Researcher: The site on this target, a bacterial ParE-like toxin domain-containing protein, mixes aromatic and aliphatic side chains with charged ones, mostly on helices. A nanobody has to cover the greasy parts without stranding the charges away from water.

The target sequence is MISRTTRTFWKHFDALPLVAQRQGIRAYALWRADPFHTSLHFKCVSDTHGVWSARIGLHWRALGTRDGDEVVWFWIGSHADYDRLL

The starting nanobody is EVQLVESGGGLVQAGGSLRLSCAASGFIVGLYLTGWYRQAPGKQRVVVASIDFLGNTKYSNSVKGRFTISRDNAKNTVYLQMNSLKPEDTAVYYCAKIFDFSFDDSDDPYVYWGQGTQVTVSS

Modeller: The structures and outcomes here are computed predictions, plausible but unconfirmed by measurement. Each trial is compared with the parent sequence, meaning the best design so far.

Researcher: What happens on changing the binder's Asp100 to Ser, in CDR3?

Modeller: Predicted affinity increases, and Ser100 enters the parent sequence. Both residues only graze target Thr5 and Trp10, so the benefit may be indirect. Binder Leu31 gains contact with target Gln21 and binder Asp105 gains a hydrogen bond to target Tyr28, while binder Ile28 loses its packing against target Leu18.

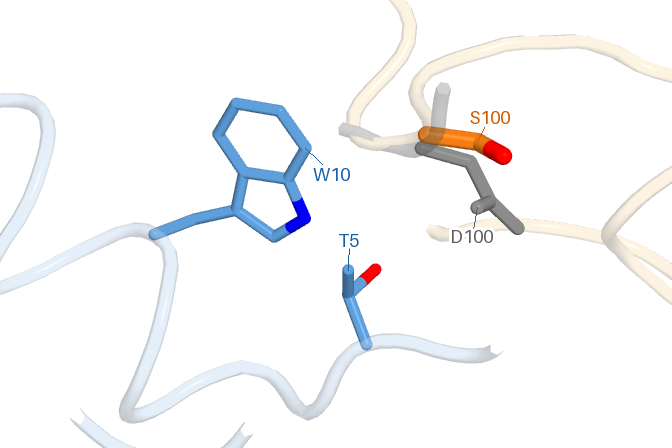
Asp100 to Ser, with the old side chain gray, the new one orange, and target Thr5 and Trp10 blue. In every panel, a dashed line is a polar contact in that particular model; some don't hold up in repeat predictions, and the text doesn't count them.

Researcher: And taking that Ser100 to Leu?

Modeller: It scores far below the parent sequence. Serine hardly reaches the target, yet with leucine no reliable binding pose emerges. The loop may lack room for a bulky hydrophobic group here.

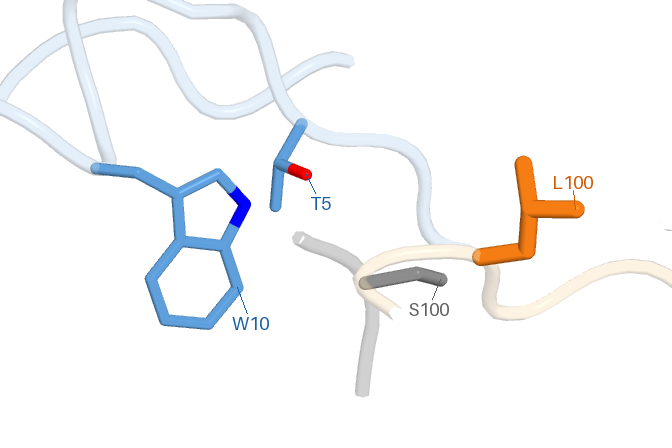
Ser100 to Leu, beside target Thr5 and Trp10.

Researcher: What about Lys97 to Gly, also in CDR3?

Modeller: Predicted affinity decreases sharply. Lys97 forms a salt bridge with target Asp14, and the glycine variant cannot be placed with confidence. Losing the charge pair is a likely cause, though added backbone flexibility could contribute.

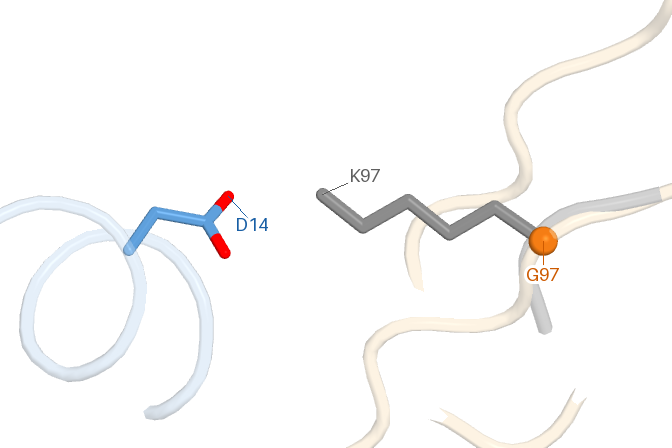
Lys97 to Gly, laid onto the parent's pose, with target Asp14.

Researcher: How does Phe101 to Tyr fare, further along that loop?

Modeller: This replacement is predicted to destabilize the complex severely. Phe101 nestles against target Thr5, Phe9, Trp10 and Tyr28, whereas tyrosine leaves the pose uncertain. That largely aromatic patch may bury the added hydroxyl without offering it a partner.

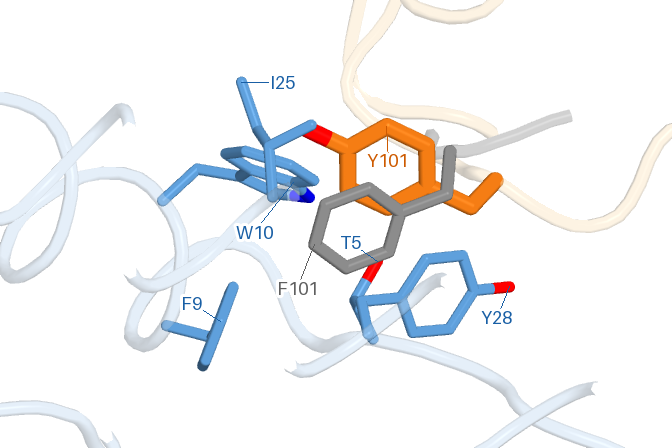
Phe101 to Tyr, among target Thr5, Phe9, Trp10, Ile25 and Tyr28.

Researcher: And Phe101 to Leu?

Modeller: It scores far below the parent sequence. Leucine still meets target Thr5, Trp10 and Tyr28 but misses Phe9. Binder Leu31 also loses target Ile25, and binder Asp105 loses its salt bridge to target Arg32. Hydrophobicity alone seems insufficient here.

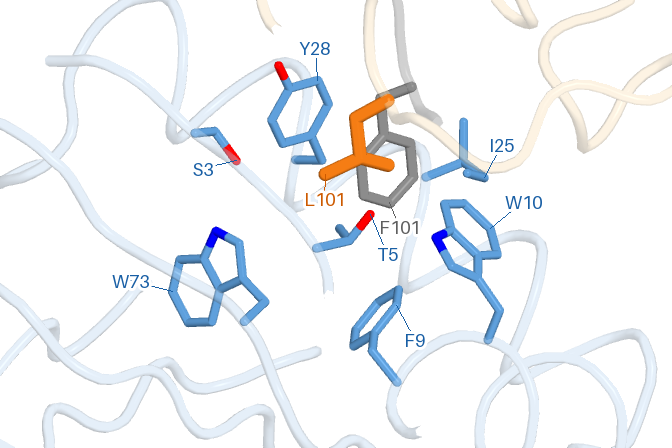
Phe101 to Leu, with target residues including Thr5, Phe9, Trp10 and Tyr28.

Researcher: What does Phe101 to Met do?

Modeller: Predicted affinity decreases. Methionine keeps target Phe9, Trp10 and Tyr28 but gives up Thr5, and the bridge from binder Asp105 to target Arg32 again disappears. Its flexible chain may imitate the ring's reach better than leucine does, which would explain the milder loss.

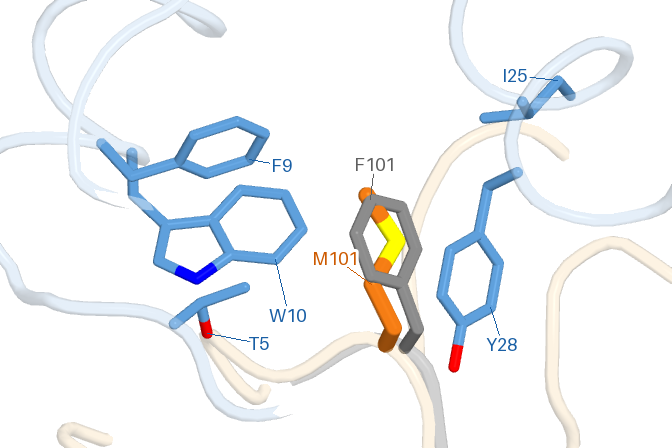
Phe101 to Met, among target Thr5, Phe9, Trp10, Ile25 and Tyr28.

Researcher: How about Phe101 to His?

Modeller: The variant scores far below the parent sequence. Phenylalanine's aromatic contacts give way to an uncertain pose. Histidine is also a flat ring, but probably too small and polar for these surroundings.

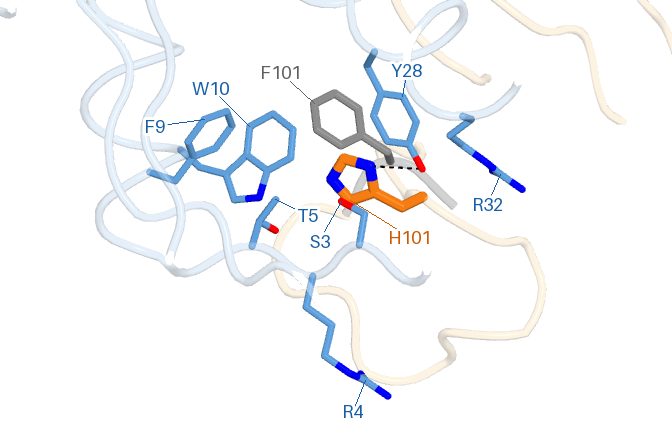
Phe101 to His, with target residues including Thr5, Phe9, Trp10 and Tyr28.

Researcher: Next door, what comes of Ser100 to Gly?

Modeller: It is predicted to destabilize the complex. Glycine skims target Thr5 and Trp10 as serine does, but binder Leu31 loses target Gln21. Hydrogen bonds also vanish between the binder's Phe99 backbone and target Trp10, and between binder Asp105 and target Tyr28. A more flexible loop may hold these neighbours less steadily.

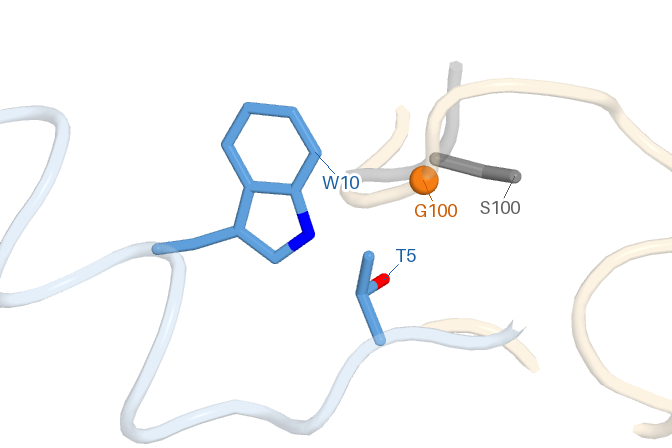
Ser100 to Gly, beside target Thr5 and Trp10.

Researcher: And Phe101 to Ser?

Modeller: Predicted affinity decreases greatly, and no dependable pose remains. A short polar side chain presumably cannot fill the space that phenylalanine occupies among the target's aromatic rings.

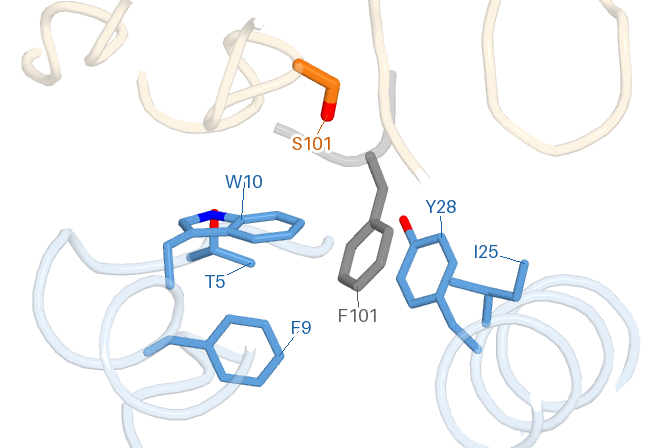
Phe101 to Ser, laid onto the parent's pose, with target Thr5, Phe9, Trp10, Ile25 and Tyr28.

Researcher: What is the result of Asp105 to Trp, in CDR3?

Modeller: It scores below the parent sequence. Aspartate touches target Ser3, hydrogen-bonds to Tyr28 and pairs with Arg32, while tryptophan makes no lasting contact. The large neutral ring apparently offers nothing in exchange for the carboxylate's polar links.

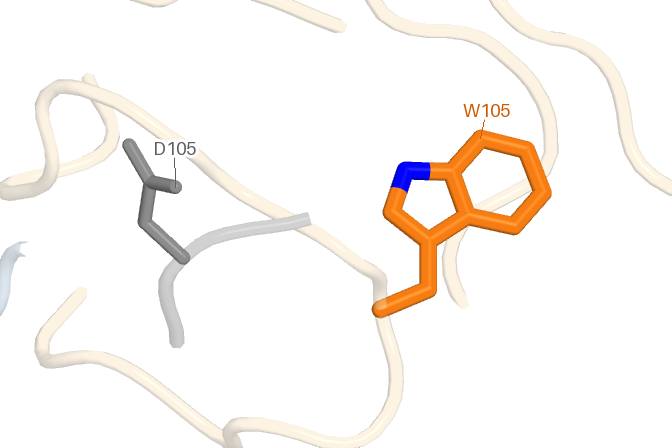
Asp105 to Trp, with the old binder laid onto the new pose and no target residue near enough to draw.

Researcher: In CDR2, what about Phe53 to Ile?

Modeller: Predicted affinity decreases. Both side chains rest on target Ile25 and Tyr28, so the contacts alone do not explain it. A flat ring may cover that helical surface more fully than a branched chain.

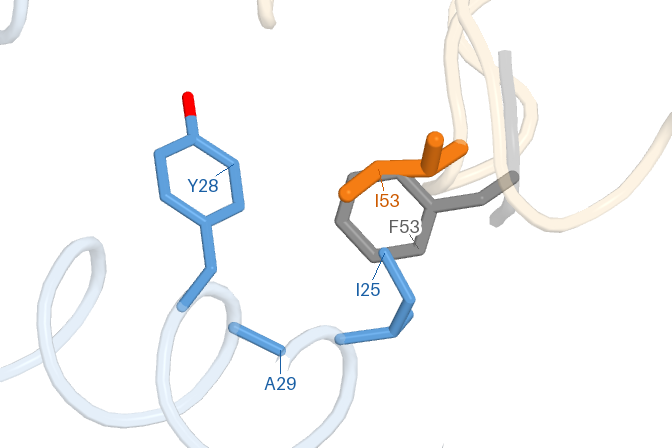
Phe53 to Ile, against target Ile25, Tyr28 and Ala29.

Researcher: And Phe53 to Arg?

Modeller: This is predicted to destabilize the complex greatly. Where phenylalanine lies against target Ile25 and Tyr28, arginine yields no trustworthy arrangement. Stripping water from a charge to press it onto a nonpolar patch is probably costly.

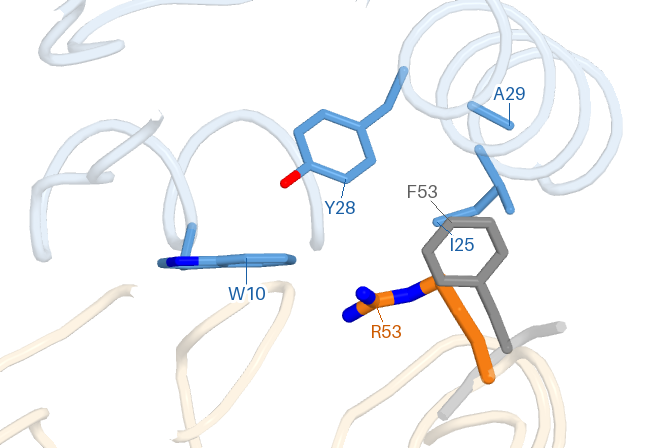
Phe53 to Arg, with target Trp10, Ile25, Tyr28 and Ala29.

Researcher: How does Phe53 to Tyr compare?

Modeller: It scores about level with the parent sequence, which keeps Phe53. Tyrosine retains target Ile25 and Tyr28 and adds Ala29. Binder Phe101 gains target Ile25, but binder Asp105 loses its hydrogen bond to target Tyr28. These shifts may offset one another, and a hydroxyl seems acceptable on this ring.

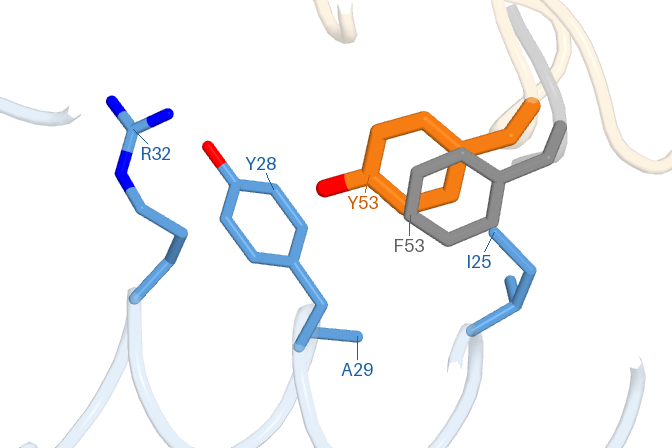
Phe53 to Tyr, with target Ile25, Tyr28, Ala29 and Arg32.

Researcher: What does Ile28 to Thr do, in the binder's CDR1?

Modeller: It scores above the parent sequence and is carried forward alongside Ser100. Either residue only brushes target Leu18, so the contacts leave the gain unexplained. Perhaps a smaller, more polar side chain suits a position that the target does little to bury.

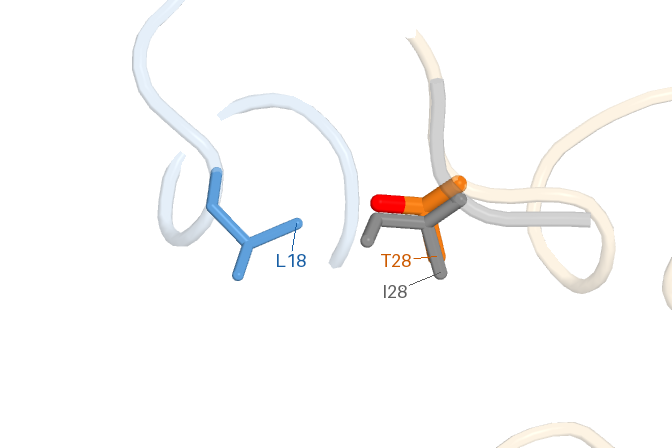
Ile28 to Thr, near target Leu18.

Researcher: Back in CDR3, how about Phe99 to Tyr?

Modeller: Predicted affinity is essentially unchanged, so Phe99 stays. Both residues lean on target Trp10 and make a backbone hydrogen bond to it. Tyrosine adds a hydrogen bond to target Asp14, which may merely repay the cost of displacing water.

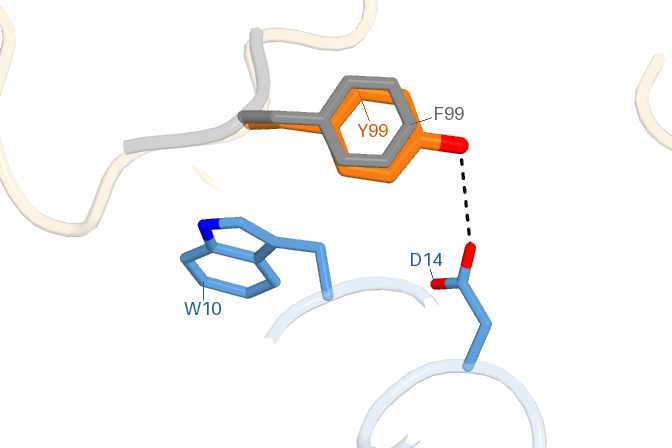
Phe99 to Tyr, with target Trp10 and Asp14.

Researcher: And Phe99 to Val?

Modeller: That replacement is predicted to destabilize the complex severely. The fit against target Trp10 gives way to an unresolved pose. Valine lacks the ring, and its branching next to the backbone may also distort the loop.

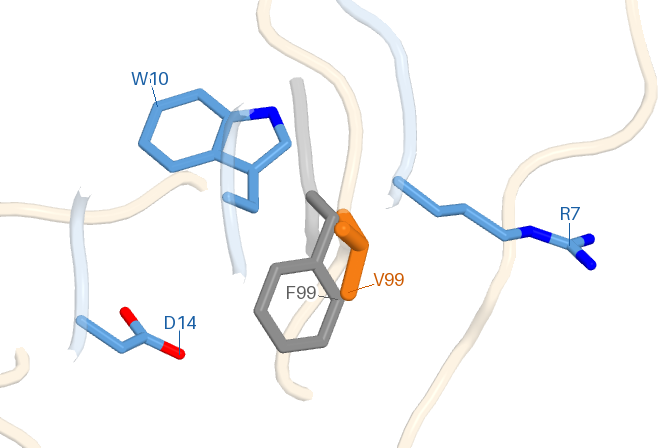
Phe99 to Val, with target Arg7, Trp10 and Asp14.

Researcher: What happens with Ser100 to Ile?

Modeller: Predicted affinity decreases steeply. Serine sits lightly by target Thr5 and Trp10, but with isoleucine the binder has no convincing placement. As with leucine, hydrophobic bulk seems to upset this part of the loop.

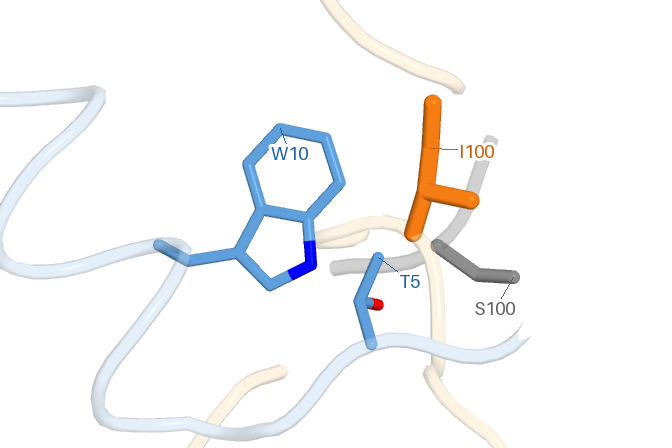
Ser100 to Ile, laid onto the parent's pose, with target Thr5 and Trp10.

Researcher: How does Asp105 to Glu fare?

Modeller: This trial scores about the same as the parent sequence, and Asp105 is kept. Glutamate preserves the hydrogen bond to target Tyr28 and trades the salt bridge with target Arg32 for a backbone hydrogen bond to target Arg4. The longer acid appears to find comparable polar partners.

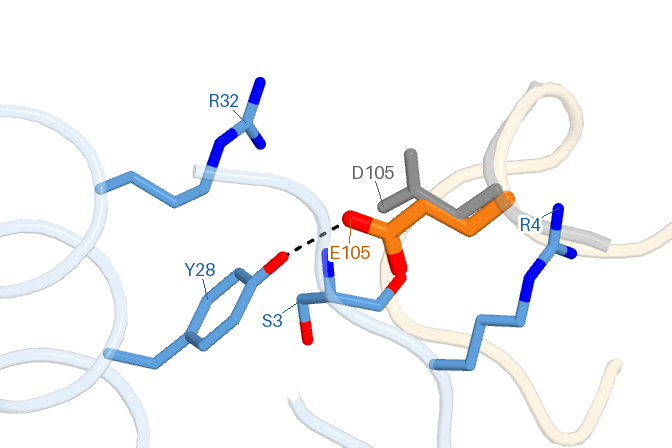
Asp105 to Glu, with target Ser3, Arg4, Tyr28 and Arg32.

Researcher: And Phe99 to Ser?

Modeller: It scores below the parent sequence. Serine keeps both the contact and the backbone hydrogen bond with target Trp10, but presumably covers less of the indole. It costs less than valine, which suggests that backbone geometry matters here as well as hydrophobic surface.

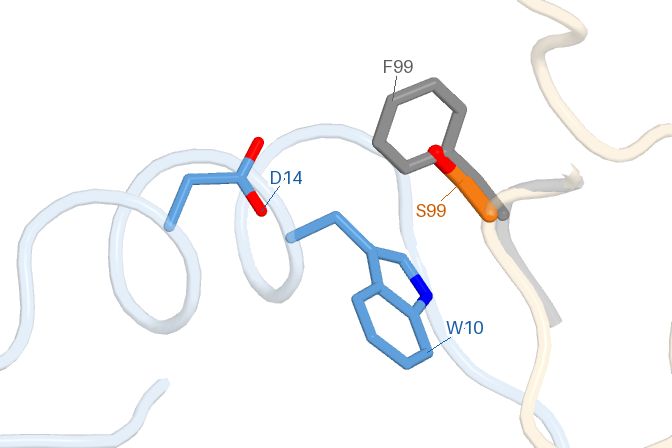
Phe99 to Ser, with target Trp10 and Asp14.

Researcher: Which design ranks highest overall?

Modeller: The one combining Asp100 to Ser with Ile28 to Thr. It scores far above the start, and its interface is predicted with moderate confidence.

Its sequence is EVQLVESGGGLVQAGGSLRLSCAASGFTVGLYLTGWYRQAPGKQRVVVASIDFLGNTKYSNSVKGRFTISRDNAKNTVYLQMNSLKPEDTAVYYCAKIFSFSFDDSDDPYVYWGQGTQVTVSS

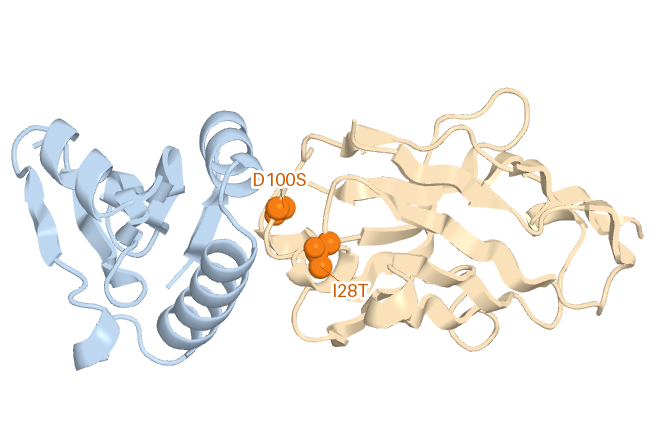
The whole final complex, with the target pale blue, the binder pale orange, and binder Thr28 and Ser100 as orange spheres.

Researcher: So what does this target want from a binder?

Modeller: The predictions favor aromatic packing supported by polar links. Binder position 101 appears especially demanding, with phenylalanine beating every alternative tried against target Phe9, Trp10 and Tyr28. Binder positions 53 and 99 accept phenylalanine or tyrosine. Lysine is favored at 97, opposite target Asp14, and an acid at 105, near target Tyr28 and Arg32.

Binder Leu31 lies on target Gln21, Arg22 and Ile25, binder Tyr32 meets target Trp10, Phe13 and Asp14, and binder Tyr110 rests on target Arg7, though no trial varies them. Where the binder hardly meets the target, the predictions prefer small, neutral polar residues, serine at 100 and threonine at 28.

They argue against hydrophobic bulk at 100, glycine at 97 or 100, arginine at 53, tryptophan at 105, added polarity at 101, and giving up the ring at 53, 99 or 101.